Designing a nanobody against an Elizabethkingia transcriptional regulator

The target is a winged helix-turn-helix transcriptional regulator from Elizabethkingia, possibly one domain of the full protein. Its site combines a helical face with neighbouring loops and a strand, offering both charged and hydrophobic side chains.

Target sequence: MRTTSIIANKAINKESIYDRIIKGLTKIKKGSFRDIAEASGLSEQQVWKRLSELERMGMIEYTDEIRICKISGRSVGVWRLL

Starting nanobody: QVQLVETGGGLVQTGGSLRLSCKASGRNFRVYSMGWFRQAPGKERDFVAKIIPIGNRTTYADSVKGRFTISRDNASNMVYLLMNNLKPEDTAVYYCAAYLTISDSPFRESDIDYWGQGTQVTVSS

Structure prediction before any mutation:
Amino acid sequence: MRTTSIIANKAINKESIYDRIIKGLTKIKKGSFRDIAEASGLSEQQVWKRLSELERMGMIEYTDEIRICKISGRSVGVWRLL
Amino acid sequence: QVQLVETGGGLVQTGGSLRLSCKASGRNFRVYSMGWFRQAPGKERDFVAKIIPIGNRTTYADSVKGRFTISRDNASNMVYLLMNNLKPEDTAVYYCAAYLTISDSPFRESDIDYWGQGTQVTVSS
């Protein structure tokens, strides 16, 4: 197995998570990171850092909406596809 | 959900140029990888070119490298294929294709989510 294959697999795995997030957001139209994780079949930890990366790439943005997490009581932003 | 309409096909002489356009309707054009396939009479539909959302990176079939250029305009939901130095073997129906991925995945015909109806390109001697 060549080094190029290992590097390509690493990139594909990260991009696979991006694609799952995008597909999840396509279904729900907008959502908090928790909503996205549920829609994408991913853990919240898998989603958390990827959202800011997708935002920097110009793929998603925050809406004006804020939601309150029923568990933590904290405000969370709501994301949508650009 | 997404509809694709190609225009710009026609008859052109060997060595000539054409620009194909594909208008995408529907939501969230930015997150689709876009591309072109072509099908000559009696042959399978073959990959021509793709452009992915990340960095607008492009990939071409070997047979068209250096002659064809794919581009996209997210503001107008348009994809273009500029075809220079056309040859008779480029004669085919050209199809616009959309695939919901932002990654640099191979464009296999079976993975495509939406197809256009096609536009005929005929290259004469």

Every structure and outcome here comes from computation, with nothing measured. Residues are numbered sequentially along each chain, without an antibody numbering scheme. All mutations are in the binder, and each trial modifies the running best and is compared with it, beginning with the starting nanobody.

1. In the binder's CDR3 loop, T101 hydrogen-bonds to target D19, while I102 rests against target Y18 and bonds to D19 through its backbone. What would you expect from T to L at position 101 with I to F at position 102? Expect much weaker predicted binding. No reliable pose emerges. Losing the threonine hydroxyl or adding bulk could be responsible.

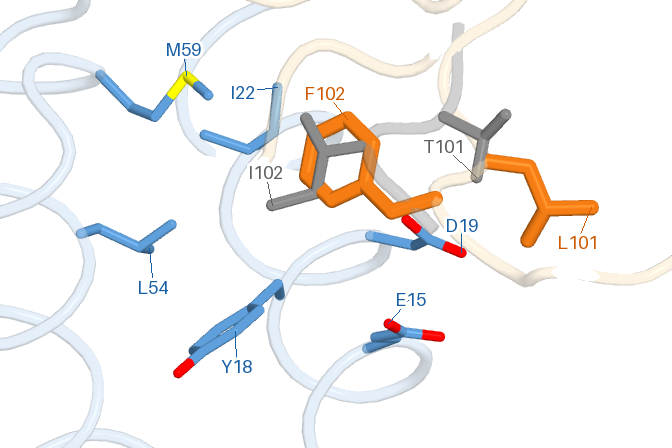
T to L at 101 and I to F at 102 near target Y18, D19 and I22, with old side chains gray, new ones orange and target residues blue. Each close-up shows one of several predicted models, with close polar atoms joined by dashes; the discussion ignores those that don't recur across predictions.

2. In CDR2, N56 has no consistent contact and R57 only grazes target E15. Would skipping N to D at position 56 with R to T at position 57 mean missing a better binder? No, predicted binding is about the same, and the starting design stays. Neither new residue holds a contact, suggesting that these positions contribute little here.

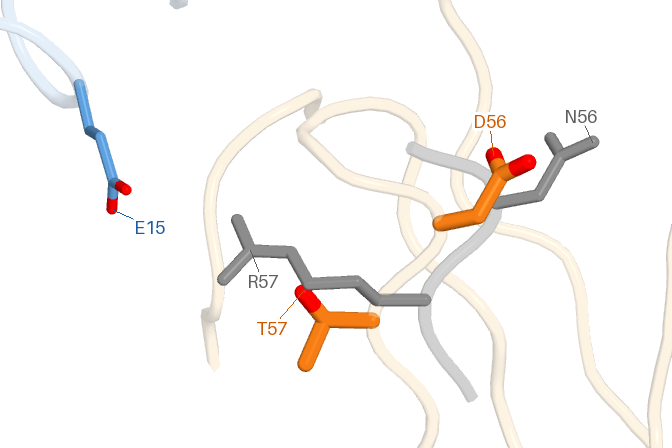
N to D at 56 and R to T at 57, shown with target E15.

3. V31 in CDR1 sits against target I22 and M59, and T101 bonds to target D19. Does V to A at position 31 with T to L at position 101 reduce binding? Yes, the predicted drop is large. The model cannot place the binder with confidence. The pair trims a hydrophobic contact and removes a hydrogen-bonding group, and either could matter.

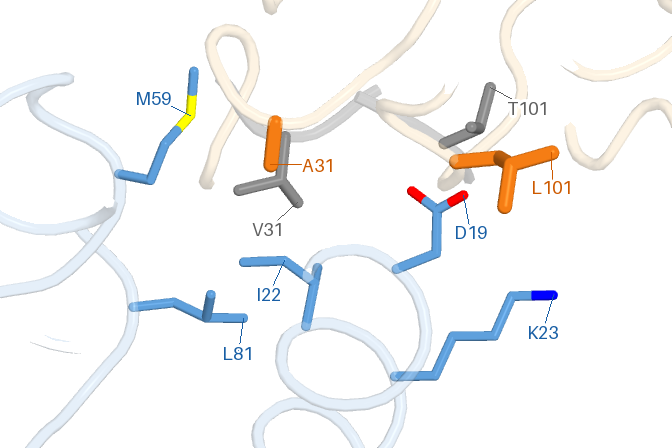
V to A at 31 and T to L at 101 near target D19, I22 and M59.

4. P106 in CDR3 has no lasting contact with the target. What should follow from P to S at position 106? Expect stronger predicted binding, making this the running best. S106 makes no steady contact either, but binder L100 now meets target T26 and binder I102 reaches target I22, while binder I54 leaves target M57. Removing the rigid proline may let the loop settle differently.

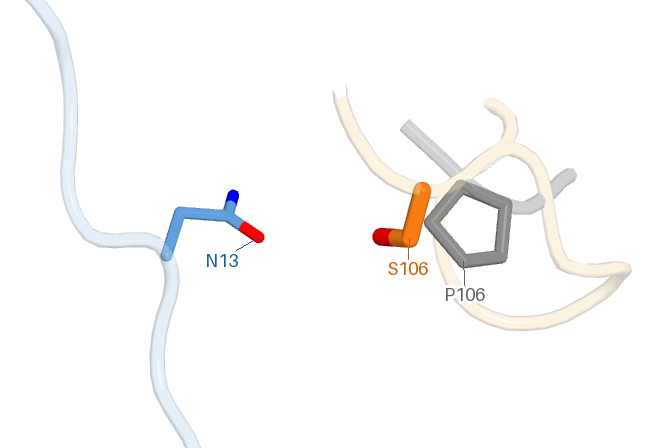
P to S at 106, shown with target N13.

5. Binder T101, S103 and the backbone of I102 all bond to target D19, and I102 lies against target Y18 and I22. Would passing over T to G at position 101, I to P at position 102 and S to G at position 103 forfeit an improvement? No, predicted binding falls sharply. No dependable pose is found, perhaps because two hydroxyls and a backbone NH disappear together.

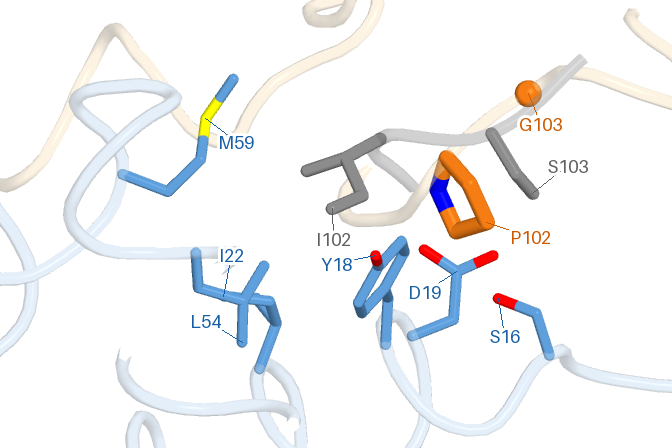
I to P at 102 and S to G at 103, overlaid on the earlier pose near target Y18, D19 and I22.

6. P53 in CDR2 touches target M59, while T101 and I102 hold target D19 and the hydrophobic surface beside it. Do P to V at position 53, T to D at position 101 and I to E at position 102 weaken binding? Yes, greatly, in the prediction. The binder's placement becomes uncertain. Two new carboxylates near the acidic D19 could be repelled, though no mutation is tested separately.

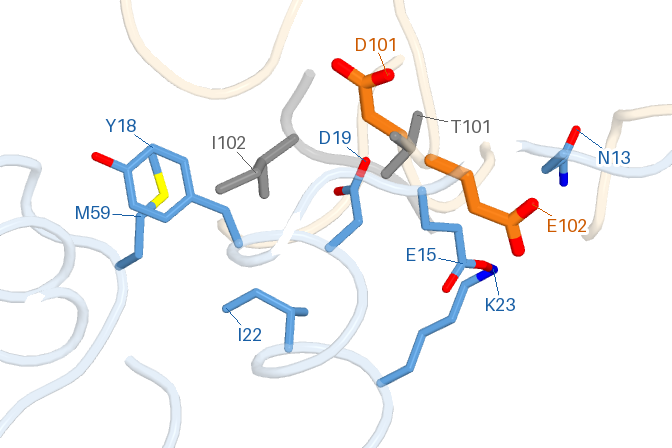
T to D at 101 and I to E at 102, overlaid on the earlier pose near target Y18, D19 and I22.

7. I102 contacts target Y18 and I22, and both it and S103 bond to target D19. What happens with I to P at position 102 and S to G at position 103, leaving T101 in place? Expect far weaker predicted binding, again without a trustworthy pose. Keeping the threonine does not rescue this pair, which may leave too little hold on D19 in this version of the loop.

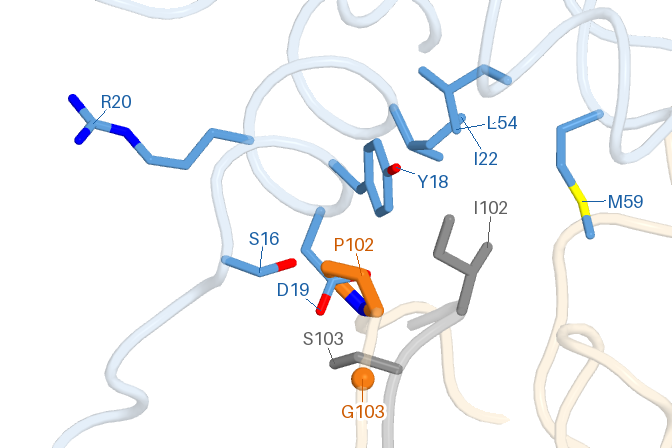
I to P at 102 and S to G at 103, overlaid on the earlier pose near target S16, Y18 and D19.

8. N28 in CDR1 touches target L81 and bonds to the backbone of target L82, I54 in CDR2 meets target Y18, and T101 bonds to target D19. Would omitting N to I at position 28, I to R at position 54 and T to K at position 101 overlook a better binder? No, modelled binding is much worse. No convincing pose forms, and with all three binding loops altered, the cause cannot be singled out.

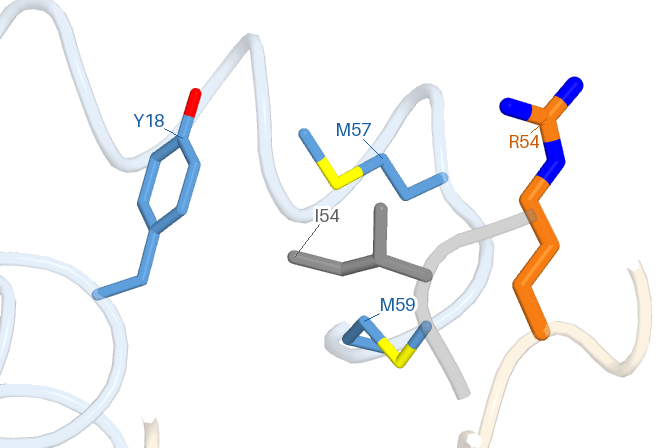
I to R at 54, overlaid on the earlier pose near target Y18, M57 and M59.

9. T101 and S103 bond to target D19, while D111, also in CDR3, has no steady contact. Do T to G at position 101, S to G at position 103 and D to N at position 111 reduce binding? No, predicted binding improves, and all three enter the running best. G101 merely brushes target D19 and I22, G103 bonds to D19 through its backbone, and N111 has no steady partner. Binder Y99 now packs against and bonds to D19, and binder I54 regains target M57. The hydroxyls are evidently replaceable, perhaps because glycines let the loop fit closer, but credit belongs to the set.

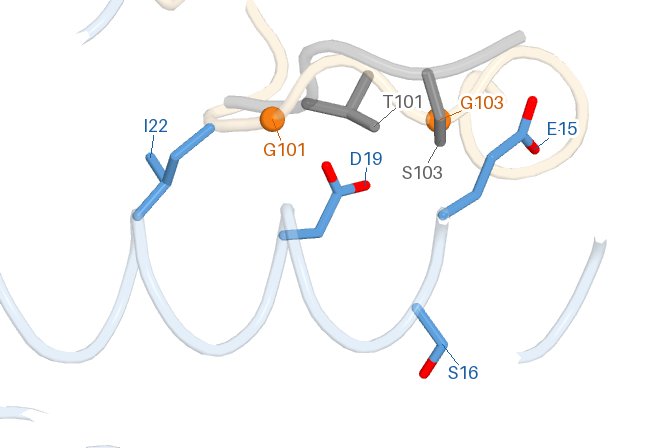
T to G at 101 and S to G at 103 near target E15, S16, D19 and I22.

10. I102 still lies against target Y18 and I22, with its backbone bonded to target D19. What would you expect from I to P at position 102 alone? Expect weaker predicted binding, so the mutation is not kept. P102 contacts target Y18, D19 and M59, and binder R27 sits near the like-charged target K29. Proline has no backbone NH, and the lost bond to D19 probably goes uncompensated here.

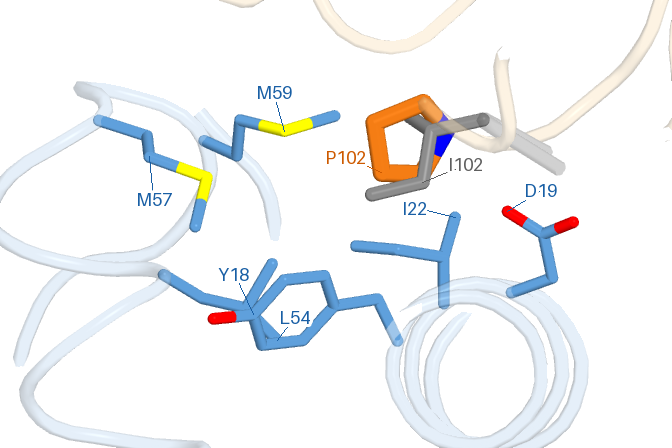
I to P at 102 near target Y18, D19, I22 and M59.

11. Y99 in CDR3 bonds to target D19 and rests against it and target K23, while I102 keeps its contacts with target Y18, D19 and I22. Would skipping Y to R at position 99 with I to P at position 102 mean missing a better binder? Yes, predicted binding is stronger, and this becomes the running best. R99 forms salt bridges with target E15 and D19, despite the positive K23 nearby, and P102 nestles against target Y18, D19, I22 and M59. Binder I54 gains target Y18, binder D104 pairs with target K14, and binder S105 meets E15, although binder L100 loses a backbone bond to K23. Since proline alone scores worse, arginine appears to make the difference, probably by complementing the two acids.

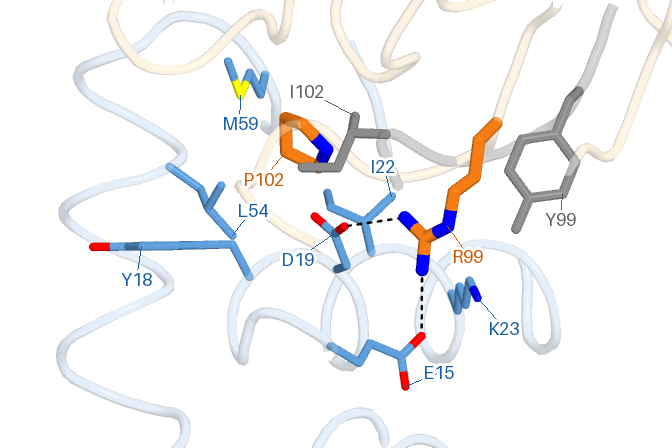
Y to R at 99 and I to P at 102 near target E15, Y18, D19, I22 and K23.

12. N28 holds target L81 and L82, G103 bonds to target D19, and S106 now bonds to the backbone of target I12 and K14. Do N to G at position 28, G to D at position 103 and S to D at position 106 weaken binding? Yes, the predicted loss is large. No pose is well supported. An acid beside D19 may be repelled, and the bonds from positions 28 and 106 are also at risk.

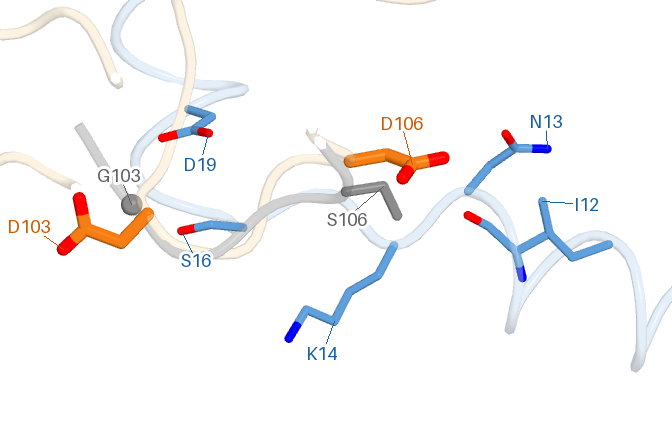
G to D at 103 and S to D at 106, overlaid on the earlier pose near target I12, K14 and D19.

13. N28 contacts target L81 and L82, while S105 in CDR3 touches target E15 and bonds to target D19 and the backbone of target S16. What should N to F at position 28 with S to R at position 105 do? Expect much weaker predicted binding. F28 lies against both leucines without the hydrogen bond. R105 pairs with D19, close to the positive target K23, while binder R99 loses both salt bridges. New contacts from binder P53 to target M59, and from binder I54 and R57 to E15, do not compensate. The two arginines may compete for D19, though position 28 could share the blame.

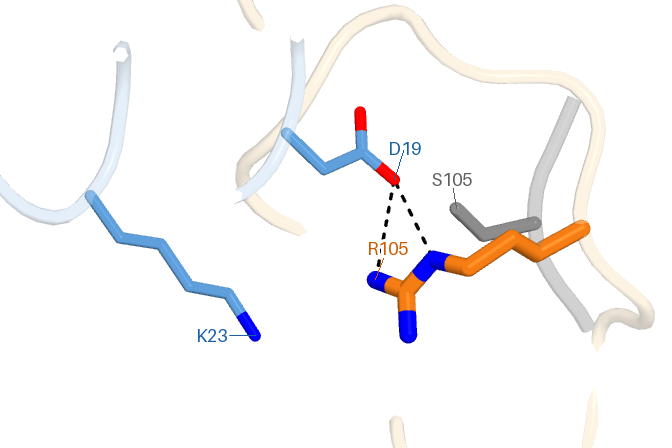
S to R at 105 near target D19 and K23, with the old binder overlaid on the new pose.

14. G101 only skims target D19, while S105 engages target E15, S16 and D19. Would leaving out G to H at position 101 with S to E at position 105 cost an improvement? No, predicted binding is far weaker. The model finds no secure pose. Glutamate would sit beside two target acids, and histidine may crowd the loop.

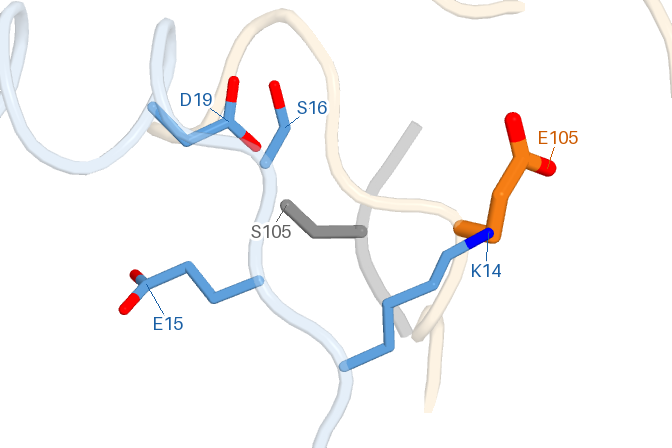
S to E at 105, overlaid on the earlier pose near target E15, S16 and D19.

15. L100 in CDR3 lies against target I22, K23 and T26. Does L to E at position 100 reduce binding? Yes, steeply, in the prediction. E100 keeps all three neighbours and even adds a hydrogen bond to T26. The likely cost is burying a charge against a surface better suited to leucine.

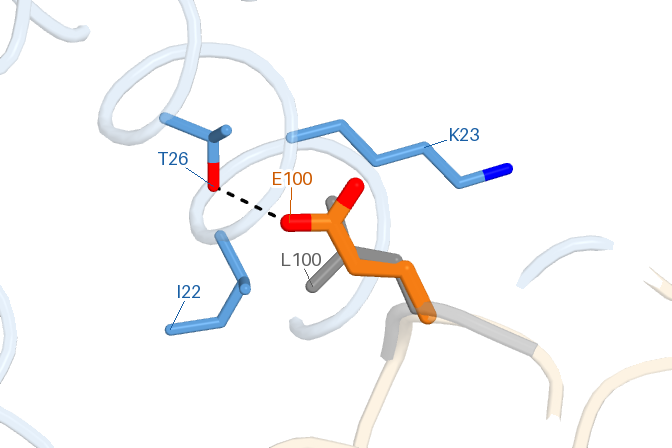
L to E at 100 near target I22, K23 and T26.

16. D104 in CDR3 holds target K14 through a salt bridge and a backbone hydrogen bond. What would you expect from D to L at position 104? Expect far weaker predicted binding, with no reliable pose. Leucine cannot pair with lysine's charge, which suggests that the salt bridge helps anchor the loop.

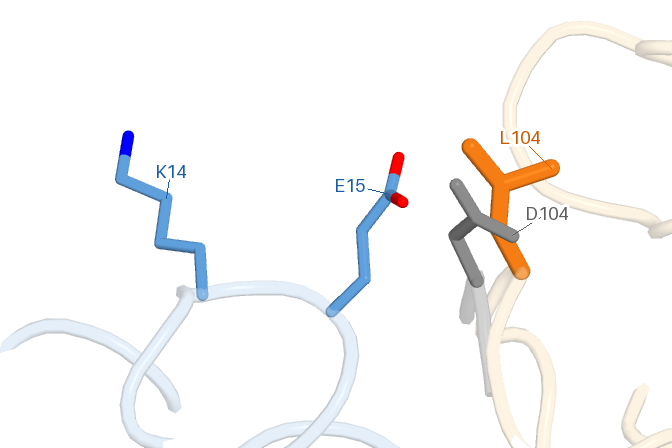
D to L at 104 near target K14 and E15.

The best design overall comes from trial 11 and carries R99, G101, P102, G103, S106 and N111, all in CDR3. Its interface is modelled with confidence, and it is predicted to bind far better than the starting nanobody.

Final nanobody: QVQLVETGGGLVQTGGSLRLSCKASGRNFRVYSMGWFRQAPGKERDFVAKIIPIGNRTTYADSVKGRFTISRDNASNMVYLLMNNLKPEDTAVYYCAARLGPGDSSFRESNIDYWGQGTQVTVSS

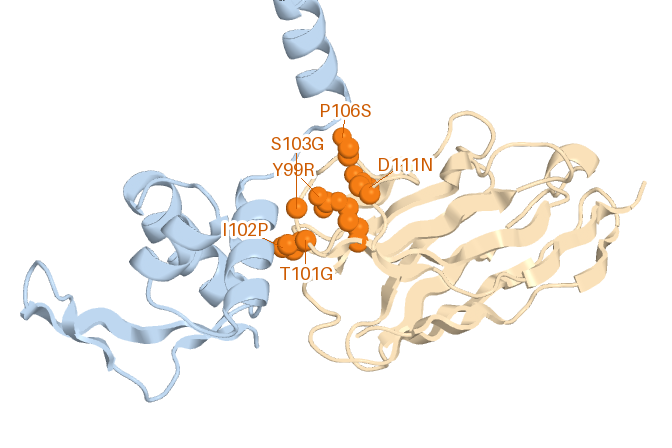
The final complex, with the target pale blue, the binder pale orange and side chains that differ from the start as orange spheres.

The predictions favor a binder whose CDR3 surrounds target D19. That means arginine at position 99 to bridge target E15 and D19, glycines at 101 and 103, and a small polar serine at 105. They also favor aspartate at 104 for target K14, and serine at 106 for the backbone of target I12 and K14, with binder R108 resting on I12.

For the target's hydrophobic surface, they favor leucine at 100 against I22, K23 and T26, and proline at 102 against Y18, I22 and M59, though proline succeeds only alongside R99. Binder V31 and I54 extend this packing, and binder N28 holds target L81 and L82, but none of these three is tested alone.

The clearest things to avoid are an acid at 100 and a hydrophobic replacement for the acid at 104. Acids at 101 to 103, bulky residues at 101 and long charged side chains at 105 also accompany large predicted losses, though only in combination with other mutations.